# Designing a nanobody against a MerR-type domain

Our target is a bacterial HTH merR-type domain-containing protein.

Target sequence: MNISQVAQASGLSARMIRHYESIELLPAPTRSESGYRQYSQRDLHNLRFIHSARQLGFSMEQVAQLLALWQDRSRSSSEVKLLAQQHLQELEQKIVDLQAMRDTLAELARSCQGDDRPDCPIINSLATP

Starting nanobody, numbered sequentially along the chain: DVQLVESGGGLVQPGGSLRLSCAASGDLSDVLTIGWYRQAPGKQRELVATILLLGGLKYADSVKGRFTISRDNAKNTVYLQMNSLRPEDTAVYYCNADLLYPDGREENYWGQGTLVTVSS

This is the structural model for those sequences.
């Protein structure tokens, strides 16, 4: 597979794939006789794994830990579960924080009349230090 | 946010040794690379040594075999052991961290720098 094919198949941009390669998160690909990068099915599986973990909000440190566990055939499933449980707690806290932000904006929006008038509690709240 | 504070610079004779420290603080969970750059007067800043996310090490050709990068995760500190120092190693040495956040945003953080002077 060339870089365009693997980018489309993984959902990652070509720039991001090259970036992961440059920091050795992805091993250096083989080269064609013309010198172009050639990506294997294993490379695609690694890229999909990284992409999926990042979409779930795992940090780069957690991605590195998950990759090591996935590629290590002697891995303990308890280690993976612990990482997932820690991340779940972080996500629950983010949900609480986002709900508070939503509730604050909803209250400001409810108190704003919203039509032709220049005064608005939303603007006044944002403009006040 | 990430803060980086260098220390350990100073004056040293050619052939001497010096150890630089970079104390990192803040949220380090999205660090892709952390390491050292240097800038001599009138020159462009150049990579010296860096630690990659999976633990790989990269060195500039000019320092291979003389400099060693390492880290102490318990102290969140990255070290640069500089041996067999030469006058051309004279520069301000900067700690750098490259981060990639889950939302795709990339950030580079720099320390204030520590001066290394190699002179007889």
């Amino acid at each position: 597979m060339n870089i365009s094919q693997v980018a489309q198949a993984s959902g990652l941009s070509a720039r991001m794939i090259r970036h992961y390669e440059s920091i050795e998160l992805l091993p250096a690909p083989t080269r064609s006789e013309s010198g172009y990068r050639q990506y294997s099915q294993r490379d695609l599986h690694n890229l999909r794994f990284i992409h999926s973990a990042r979409q779930l909000g795992f940090s780069m440190e957690q991605v590195a830990q998950l990759l090591a566990l996935w590629q290590d055939r002697s891995r303990s499933s308890s280690e993976v579960k612990l990482l997932a449980q820690q991340h779940l707690q972080e996500l629950e806290q983010k949900i609480v924080d986002l709900q508070a932000m939503r509730d604050t904006l909803a209250e400001l929006a409810r108190s704003c009349q919203g039509d032709d008038r220049p005064d608005c509690p939303i603007i006044n709240s944002l403009a006040t230090p | 946010d990430v803060q980086l504070v260098e220390s350990g610079g100073g004056l040293v004779q050619p052939g001497g040794s010096l150890r630089l420290s970079c104390a990192a603080s803040g949220d380090l969970s999205d660090v892709l690379t952390i390491g050292w750059y240097r800038q001599a007067p009138g020159k462009q800043r150049e990579l010296v040594a860096t630690i990659l996310l999976l633990g790989g090490l990269k060195y500039a050709d000019s320092v291979k075999g003389r400099f060693t990068i390492s880290r102490d995760n318990a102290k969140n500190t990255v070290y640069l052991q500089m041996n067999s120092l030469r006058p051309e190693d004279t520069a301000v040495y900067y700690c750098n961290a490259d981060l990639l956040y889950p939302d795709g945003r990339e950030e580079n953080y720099w320390g204030q720098g520590t001066l290394v002077t190699v002179s007889s």

Every structure and effect on binding here is a computational prediction, presumably a sensible guess but never a measurement.

## CDR2 and the target's S22 to E24

We begin with the nanobody mutant L52→G/G56→N/D98→L. In CDR2, L52 rests against target I23 and E24, while G56 only grazes that glutamate. In CDR3, D98 just reaches target H19.

Predicted affinity increases, and this becomes the running best, with all three mutations carried forward. N56 now lies against target I23 and E24 and hydrogen-bonds to the backbone of target S22, while G52 and L98 make little contact. Asparagine seems to take over the old leucine's surface and add a polar bond, though we cannot credit any one mutation.

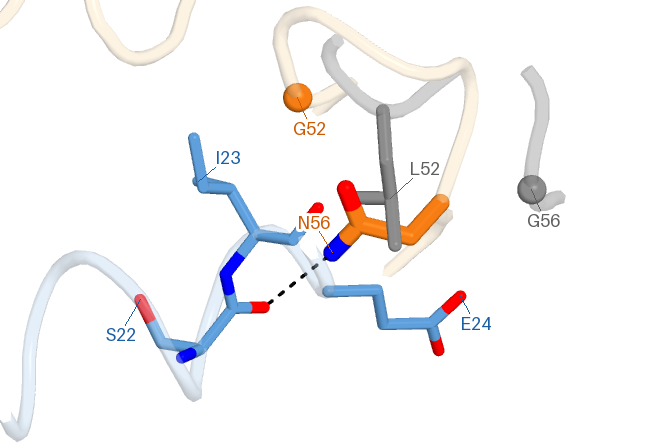
G56→N and L52→G beside target S22, I23 and E24, with old side chains in gray, new ones in orange and target residues in blue. Dashes in these pictures mark polar contacts in a single prediction; the description keeps to bonds found in a majority of the models.

## The loops around target R54, M16 and M60

Now consider D30→N/G104→E. D30, in CDR1, forms a salt bridge with target R54, and G104, in CDR3, brushes target M16.

The mutant underperforms in silico. E104 hydrogen-bonds to the side chain and backbone of target S13 and leans on target M16, but N30 offers the arginine only a neutral hydrogen bond. Losing the charge pair probably costs more than the new contacts return.

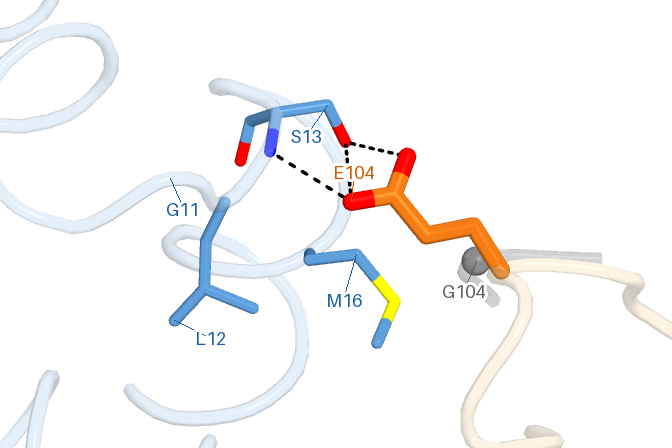
G104→E near target G11, L12, S13 and M16.

Next comes D30→N/L57→T/L100→S. D30 pairs with target R54, and L57 in CDR2 has no lasting contact. L100 in CDR3 nestles against target M16, H19 and Y20, its backbone bonded to target R54.

The modelled interaction gets much weaker. The salt bridge again becomes a hydrogen bond, T57 stays off the target, and S100 keeps only the backbone bond. Giving up charge and nonpolar contact together, with nothing in exchange, is the likely problem.

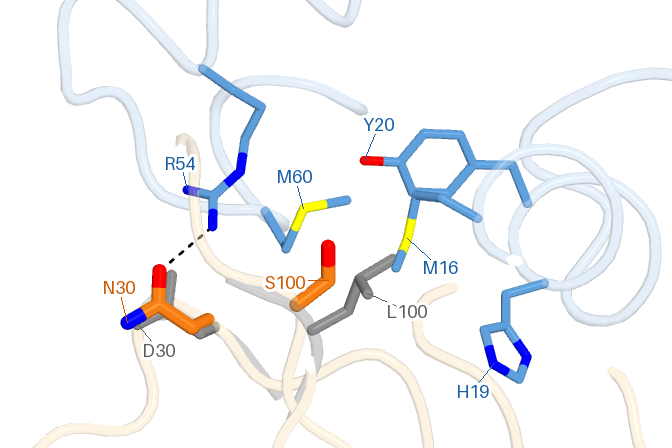
L100→S and D30→N with target M16, H19, Y20, R54 and M60.

What about S29→W/L53→Y/N56→Y? S29 in CDR1 touches target S59 and bonds backbone to backbone with target M60. In CDR2, L53 meets target I23, M60 and E61, and N56 covers target S22 to E24.

This is predicted to be very harmful. No reliable bound arrangement emerges, so we have no new contacts to read. The aromatic rings may be too bulky for such close quarters.

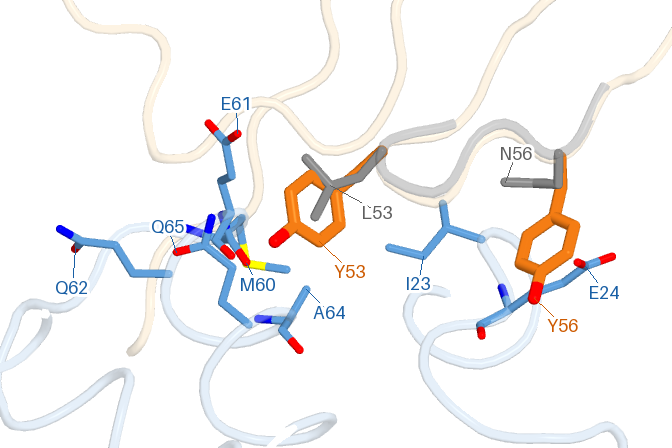
N56→Y and L53→Y laid onto the earlier pose, near target I23, E24, M60, E61 and A64.

In D30→N/V31→L/L100→Q, we change the partner of target R54, a CDR1 valine that skims target M60, and the leucine on target M16, H19 and Y20.

Predicted affinity decreases. Q100 still lies against target M16 and Y20 and hydrogen-bonds to that tyrosine, so a polar residue can apparently fit here. L31 stays peripheral, and binder L32 slips off target I23. N30 again lacks the salt bridge, which makes it our main suspect.

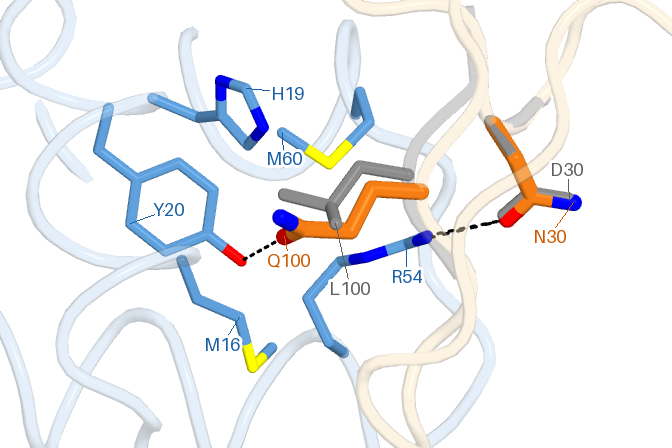
L100→Q and D30→N among target M16, H19, Y20, R54 and M60.

Now take V31→M/D103→N. V31 has only glancing contact with target M60, as does D103, in CDR3, with target M16.

The mutant underperforms badly in silico. M31 remains at the fringe of target M60, and N103 has no persistent partner. The contacts do not explain a loss this large.

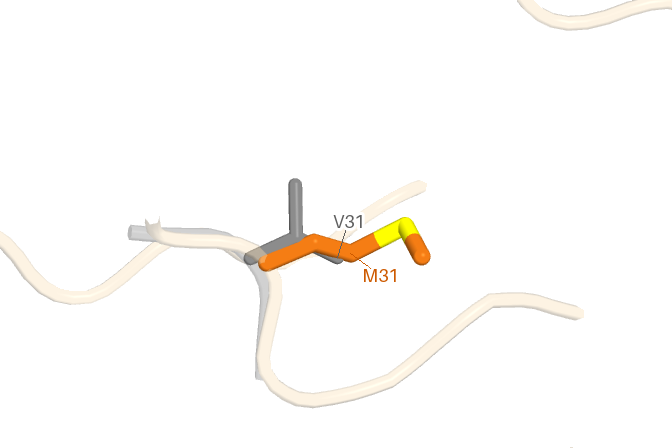
V31→M, with no target residue close enough to be drawn.

## The loops facing target R15 and R54

We turn to L53→Y/E106→Y. L53 sits on target I23, M60 and E61. E106, in CDR3, lies against target R15 and H19, with a salt bridge to the arginine and a hydrogen bond to the histidine.

Predicted affinity decreases sharply, and the nanobody cannot be placed with confidence. Tyrosine cannot supply glutamate's charge, and at position 53 it may crowd the surface. Either could be responsible.

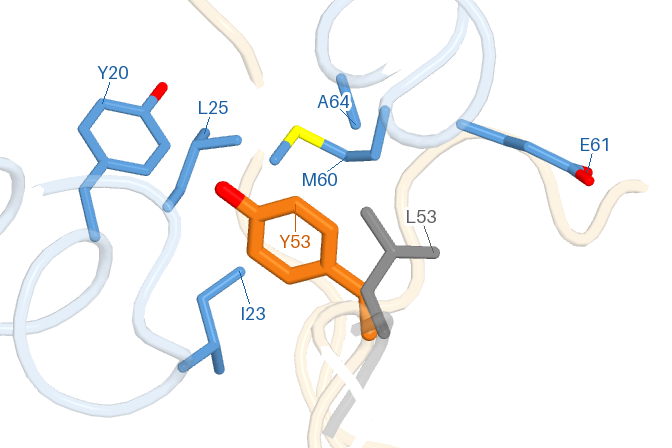
L53→Y laid onto the earlier pose, with target Y20, I23, L25, M60, E61 and A64.

D30→L/P102→I changes residues that share target R54: D30 pairs with its charge, and P102 in CDR3 rests against it.

The modelled interaction gets far weaker, with no dependable pose. Leucine is close to aspartate in shape but offers arginine no polar partner. Replacing proline may also loosen the loop, since its ring restricts the backbone.

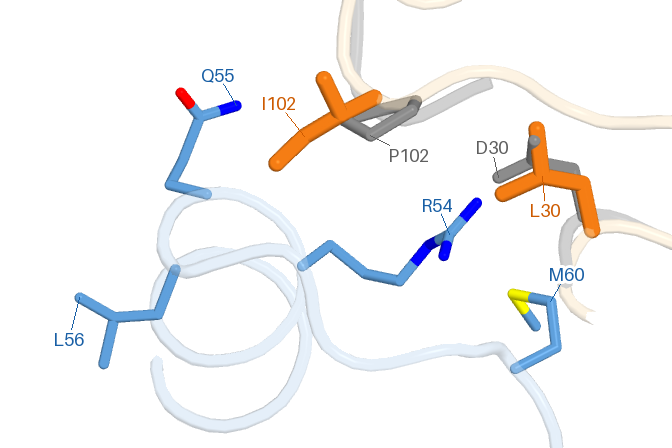
P102→I and D30→L laid onto the earlier pose, near target R54, Q55, L56 and M60.

With P102→R/E106→Q, we replace the proline on target R54 and the glutamate that engages target R15 and H19.

The pair is predicted to be very harmful, and the binding geometry is left uncertain. Electrostatics offers a plausible reading: we add a positive charge beside one target arginine and remove a negative charge beside another.

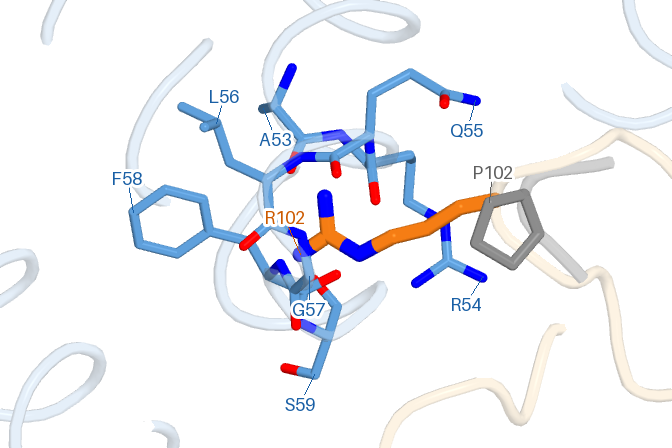
P102→R laid onto the earlier pose, beside the target stretch from A53 to S59.

Next is D30→N/G52→R/L100→E. D30 bridges to target R54, G52 hardly reaches target I23, and L100 covers target M16, H19 and Y20.

Predicted affinity decreases steeply, and no convincing complex forms. Beyond the lost charge at position 30, we put charged side chains beside largely nonpolar surfaces, where shedding their water is probably costly.

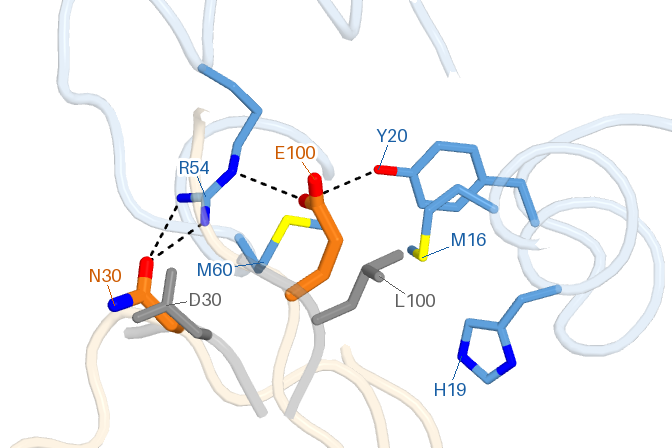
L100→E and D30→N with target M16, H19, Y20, R54 and M60.

## The surface around target I23, H19 and Y20

Consider D30→E/L53→V/N56→I. D30 holds target R54, L53 spans target I23, M60 and E61, and N56 bonds to the backbone of target S22 while touching target I23 and E24.

This mutant strongly underperforms in silico. E30 keeps the salt bridge and adds contacts with target S59 and M60. The shorter V53, however, touches only target A64, and I56 keeps the packing without the hydrogen bond. Binder L100 also leaves target M16. The CDR2 changes look the likelier cause, although neither is tested alone.

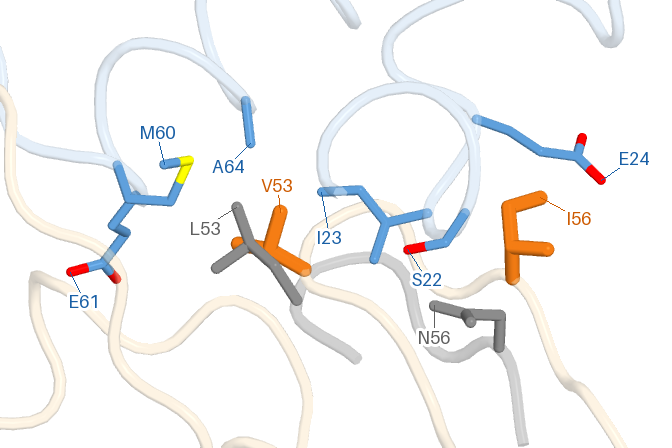
L53→V and N56→I near target S22, I23, E24, M60, E61 and A64.

Then we have L32→F/G52→A/Y101→S. L32 in CDR1 fits against target H19, I23 and M60. G52 skims target I23, and Y101 in CDR3 skims target M16 and R54.

The modelled interaction gets much weaker. F32 additionally reaches target Y20, A52 settles onto target I23, and S101 stays marginal, but binder N56 loses its bond to target S22. Perhaps the added bulk nudges CDR2 out of position. More contact need not mean a better fit.

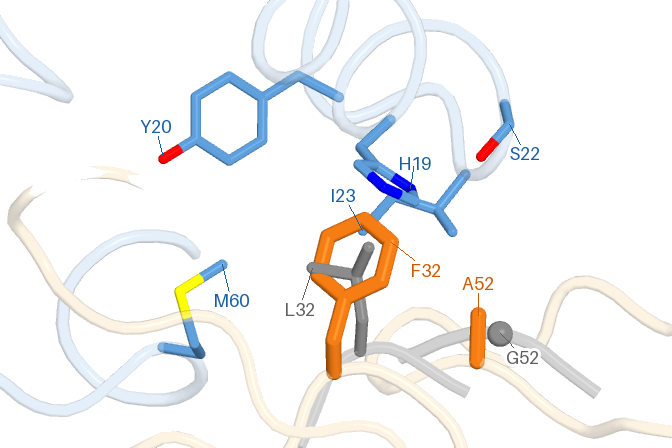
L32→F and G52→A against target H19, Y20, S22, I23 and M60.

L57→I/L99→F/L100→I swaps nonpolar residues for other nonpolar ones. Neither L57 nor CDR3's L99 consistently meets the target, while L100 lies on target M16, H19 and Y20.

The combination is predicted to be very harmful. I57 and F99 stay out of contact, I100 misses target Y20, and binder E106 no longer rests on target H19. Isoleucine branches close to the backbone and may distort the loop, though the other mutations could act indirectly.

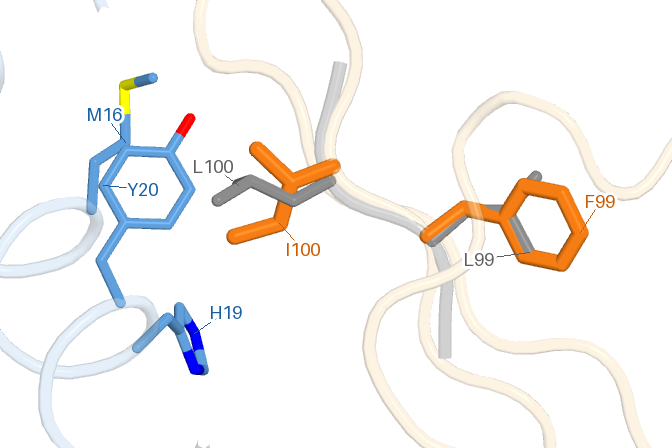
L100→I and L99→F with target M16, H19 and Y20.

In L98→T/L100→I, we change that same leucine on target M16, H19 and Y20, along with L98, which only brushes the histidine.

Again, predicted affinity decreases greatly. T98 stays peripheral, I100 again misses target Y20, and binder E106 packs less closely against target R15. The repetition casts suspicion on isoleucine at position 100, without isolating it.

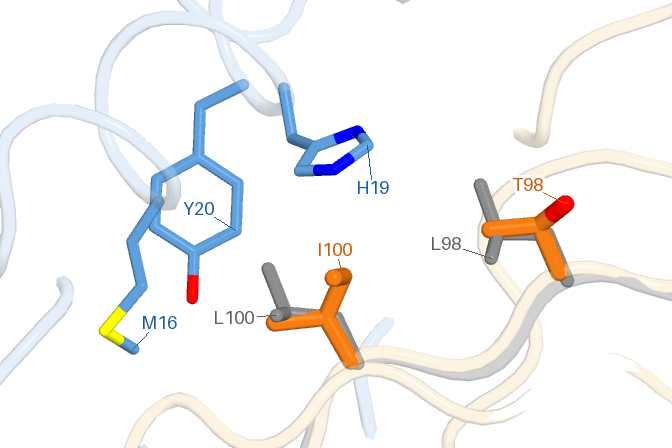
L100→I and L98→T with target M16, H19 and Y20.

## CDR3 beside target S13 and M16

Now look at L100→S/G104→E. L100 covers target M16, H19 and Y20 and bonds through its backbone to target R54. G104 just grazes target M16.

The mutant outperforms the running best in silico, and both mutations are carried forward. S100 keeps the backbone bond and still touches target M16. E104 lies against target S13 and M16, hydrogen-bonding to the serine's side chain and backbone. In CDR1, S29 gains a backbone bond to target E61, and D30 bonds to the backbone of target M60.

We have seen each mutation in a losing mutant, both times alongside D30→N. With the salt bridge intact, the glutamate's new bonds plausibly outweigh the smaller footprint at position 100.

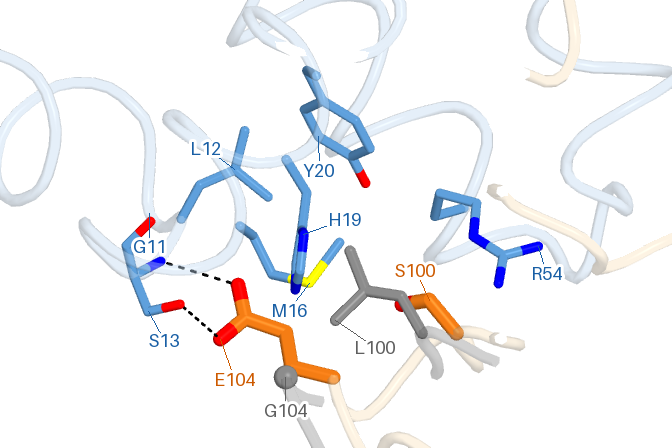
L100→S and G104→E near target S13, M16, H19, Y20 and R54.

## CDR1 beside target S59 to E61

From this running best we make S29→T/P102→E. S29 bonds backbone to backbone with target M60 and E61. P102 rests on target R54, and its backbone bonds to target Q55.

The modelled interaction gets far weaker, leaving no trustworthy pose. Threonine's extra methyl might hinder the close backbone approach, or the loop might need proline's rigidity. A negative charge near target R54 is apparently not enough by itself.

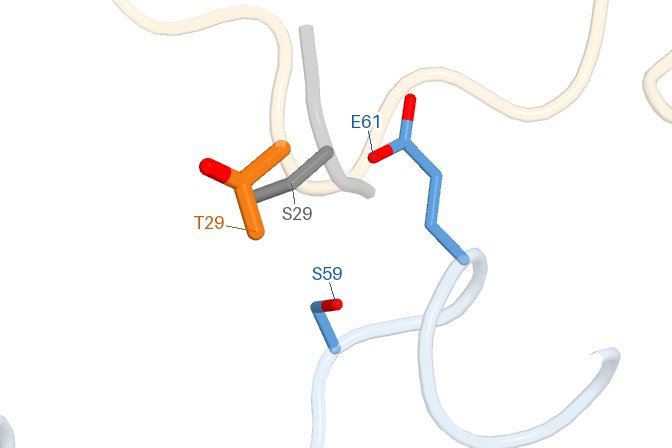
S29→T laid onto the earlier pose, beside target S59 and E61.

S29→Y/D30→I alters neighbours in CDR1. S29 holds the backbone of target M60 and E61, while D30 engages target R54, S59 and M60.

This is predicted to be very harmful, and the nanobody's placement becomes unclear. Isoleucine can make none of aspartate's side-chain bonds, and tyrosine may be too large where the chains run so close.

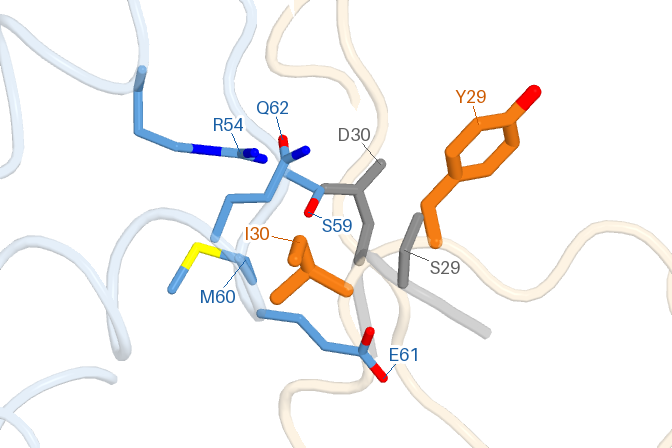
D30→I and S29→Y laid onto the earlier pose, near target R54, S59, M60, E61 and Q62.

Now take D30→N/E104→G. D30 contacts target R54, S59 and M60, and E104 contacts target S13 and M16.

Predicted affinity decreases sharply. N30 retains only a hydrogen bond to the arginine, and G104 loses the bonds to target S13. Binder S29 also loses its backbone bond to target E61, and binder S100 leaves target M16. Both loops probably lose an anchor at once.

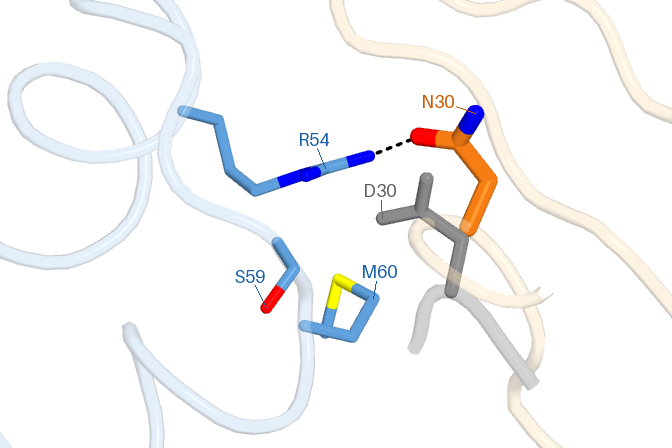
D30→N with target R54, S59 and M60.

## The whole interface

The overall best carries L52→G/G56→N/D98→L/L100→S/G104→E. It far outperforms the start in silico, and its interface is predicted with moderate confidence.

Final sequence: DVQLVESGGGLVQPGGSLRLSCAASGDLSDVLTIGWYRQAPGKQRELVATIGLLGNLKYADSVKGRFTISRDNAKNTVYLQMNSLRPEDTAVYYCNALLSYPDEREENYWGQGTLVTVSS

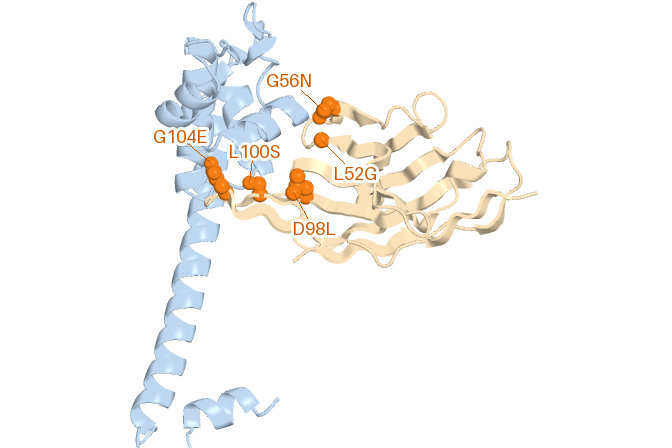
The final complex, with the target in pale blue, the binder in pale orange and side chains that differ from the start as orange spheres.

So what does this target want? The predictions favor acidic side chains at specific binder positions: D30 for target R54, E106 for target R15 and H19, and E104 for target S13. They favor leucines at 32 and 53 against the surface around target M60, and glycine at 52 paired with an asparagine at 56 that reaches the backbone of target S22. They also favor a small serine at 29 and proline at 102. Position 100 bonds through its backbone and accepts serine when D30 and E104 are present.

The predictions argue against neutralizing positions 30 or 106, putting aromatic rings at 29, 32, 53 or 56, placing isoleucine at 100, or replacing P102. Since every mutant combines several mutations, each of these preferences remains an inference.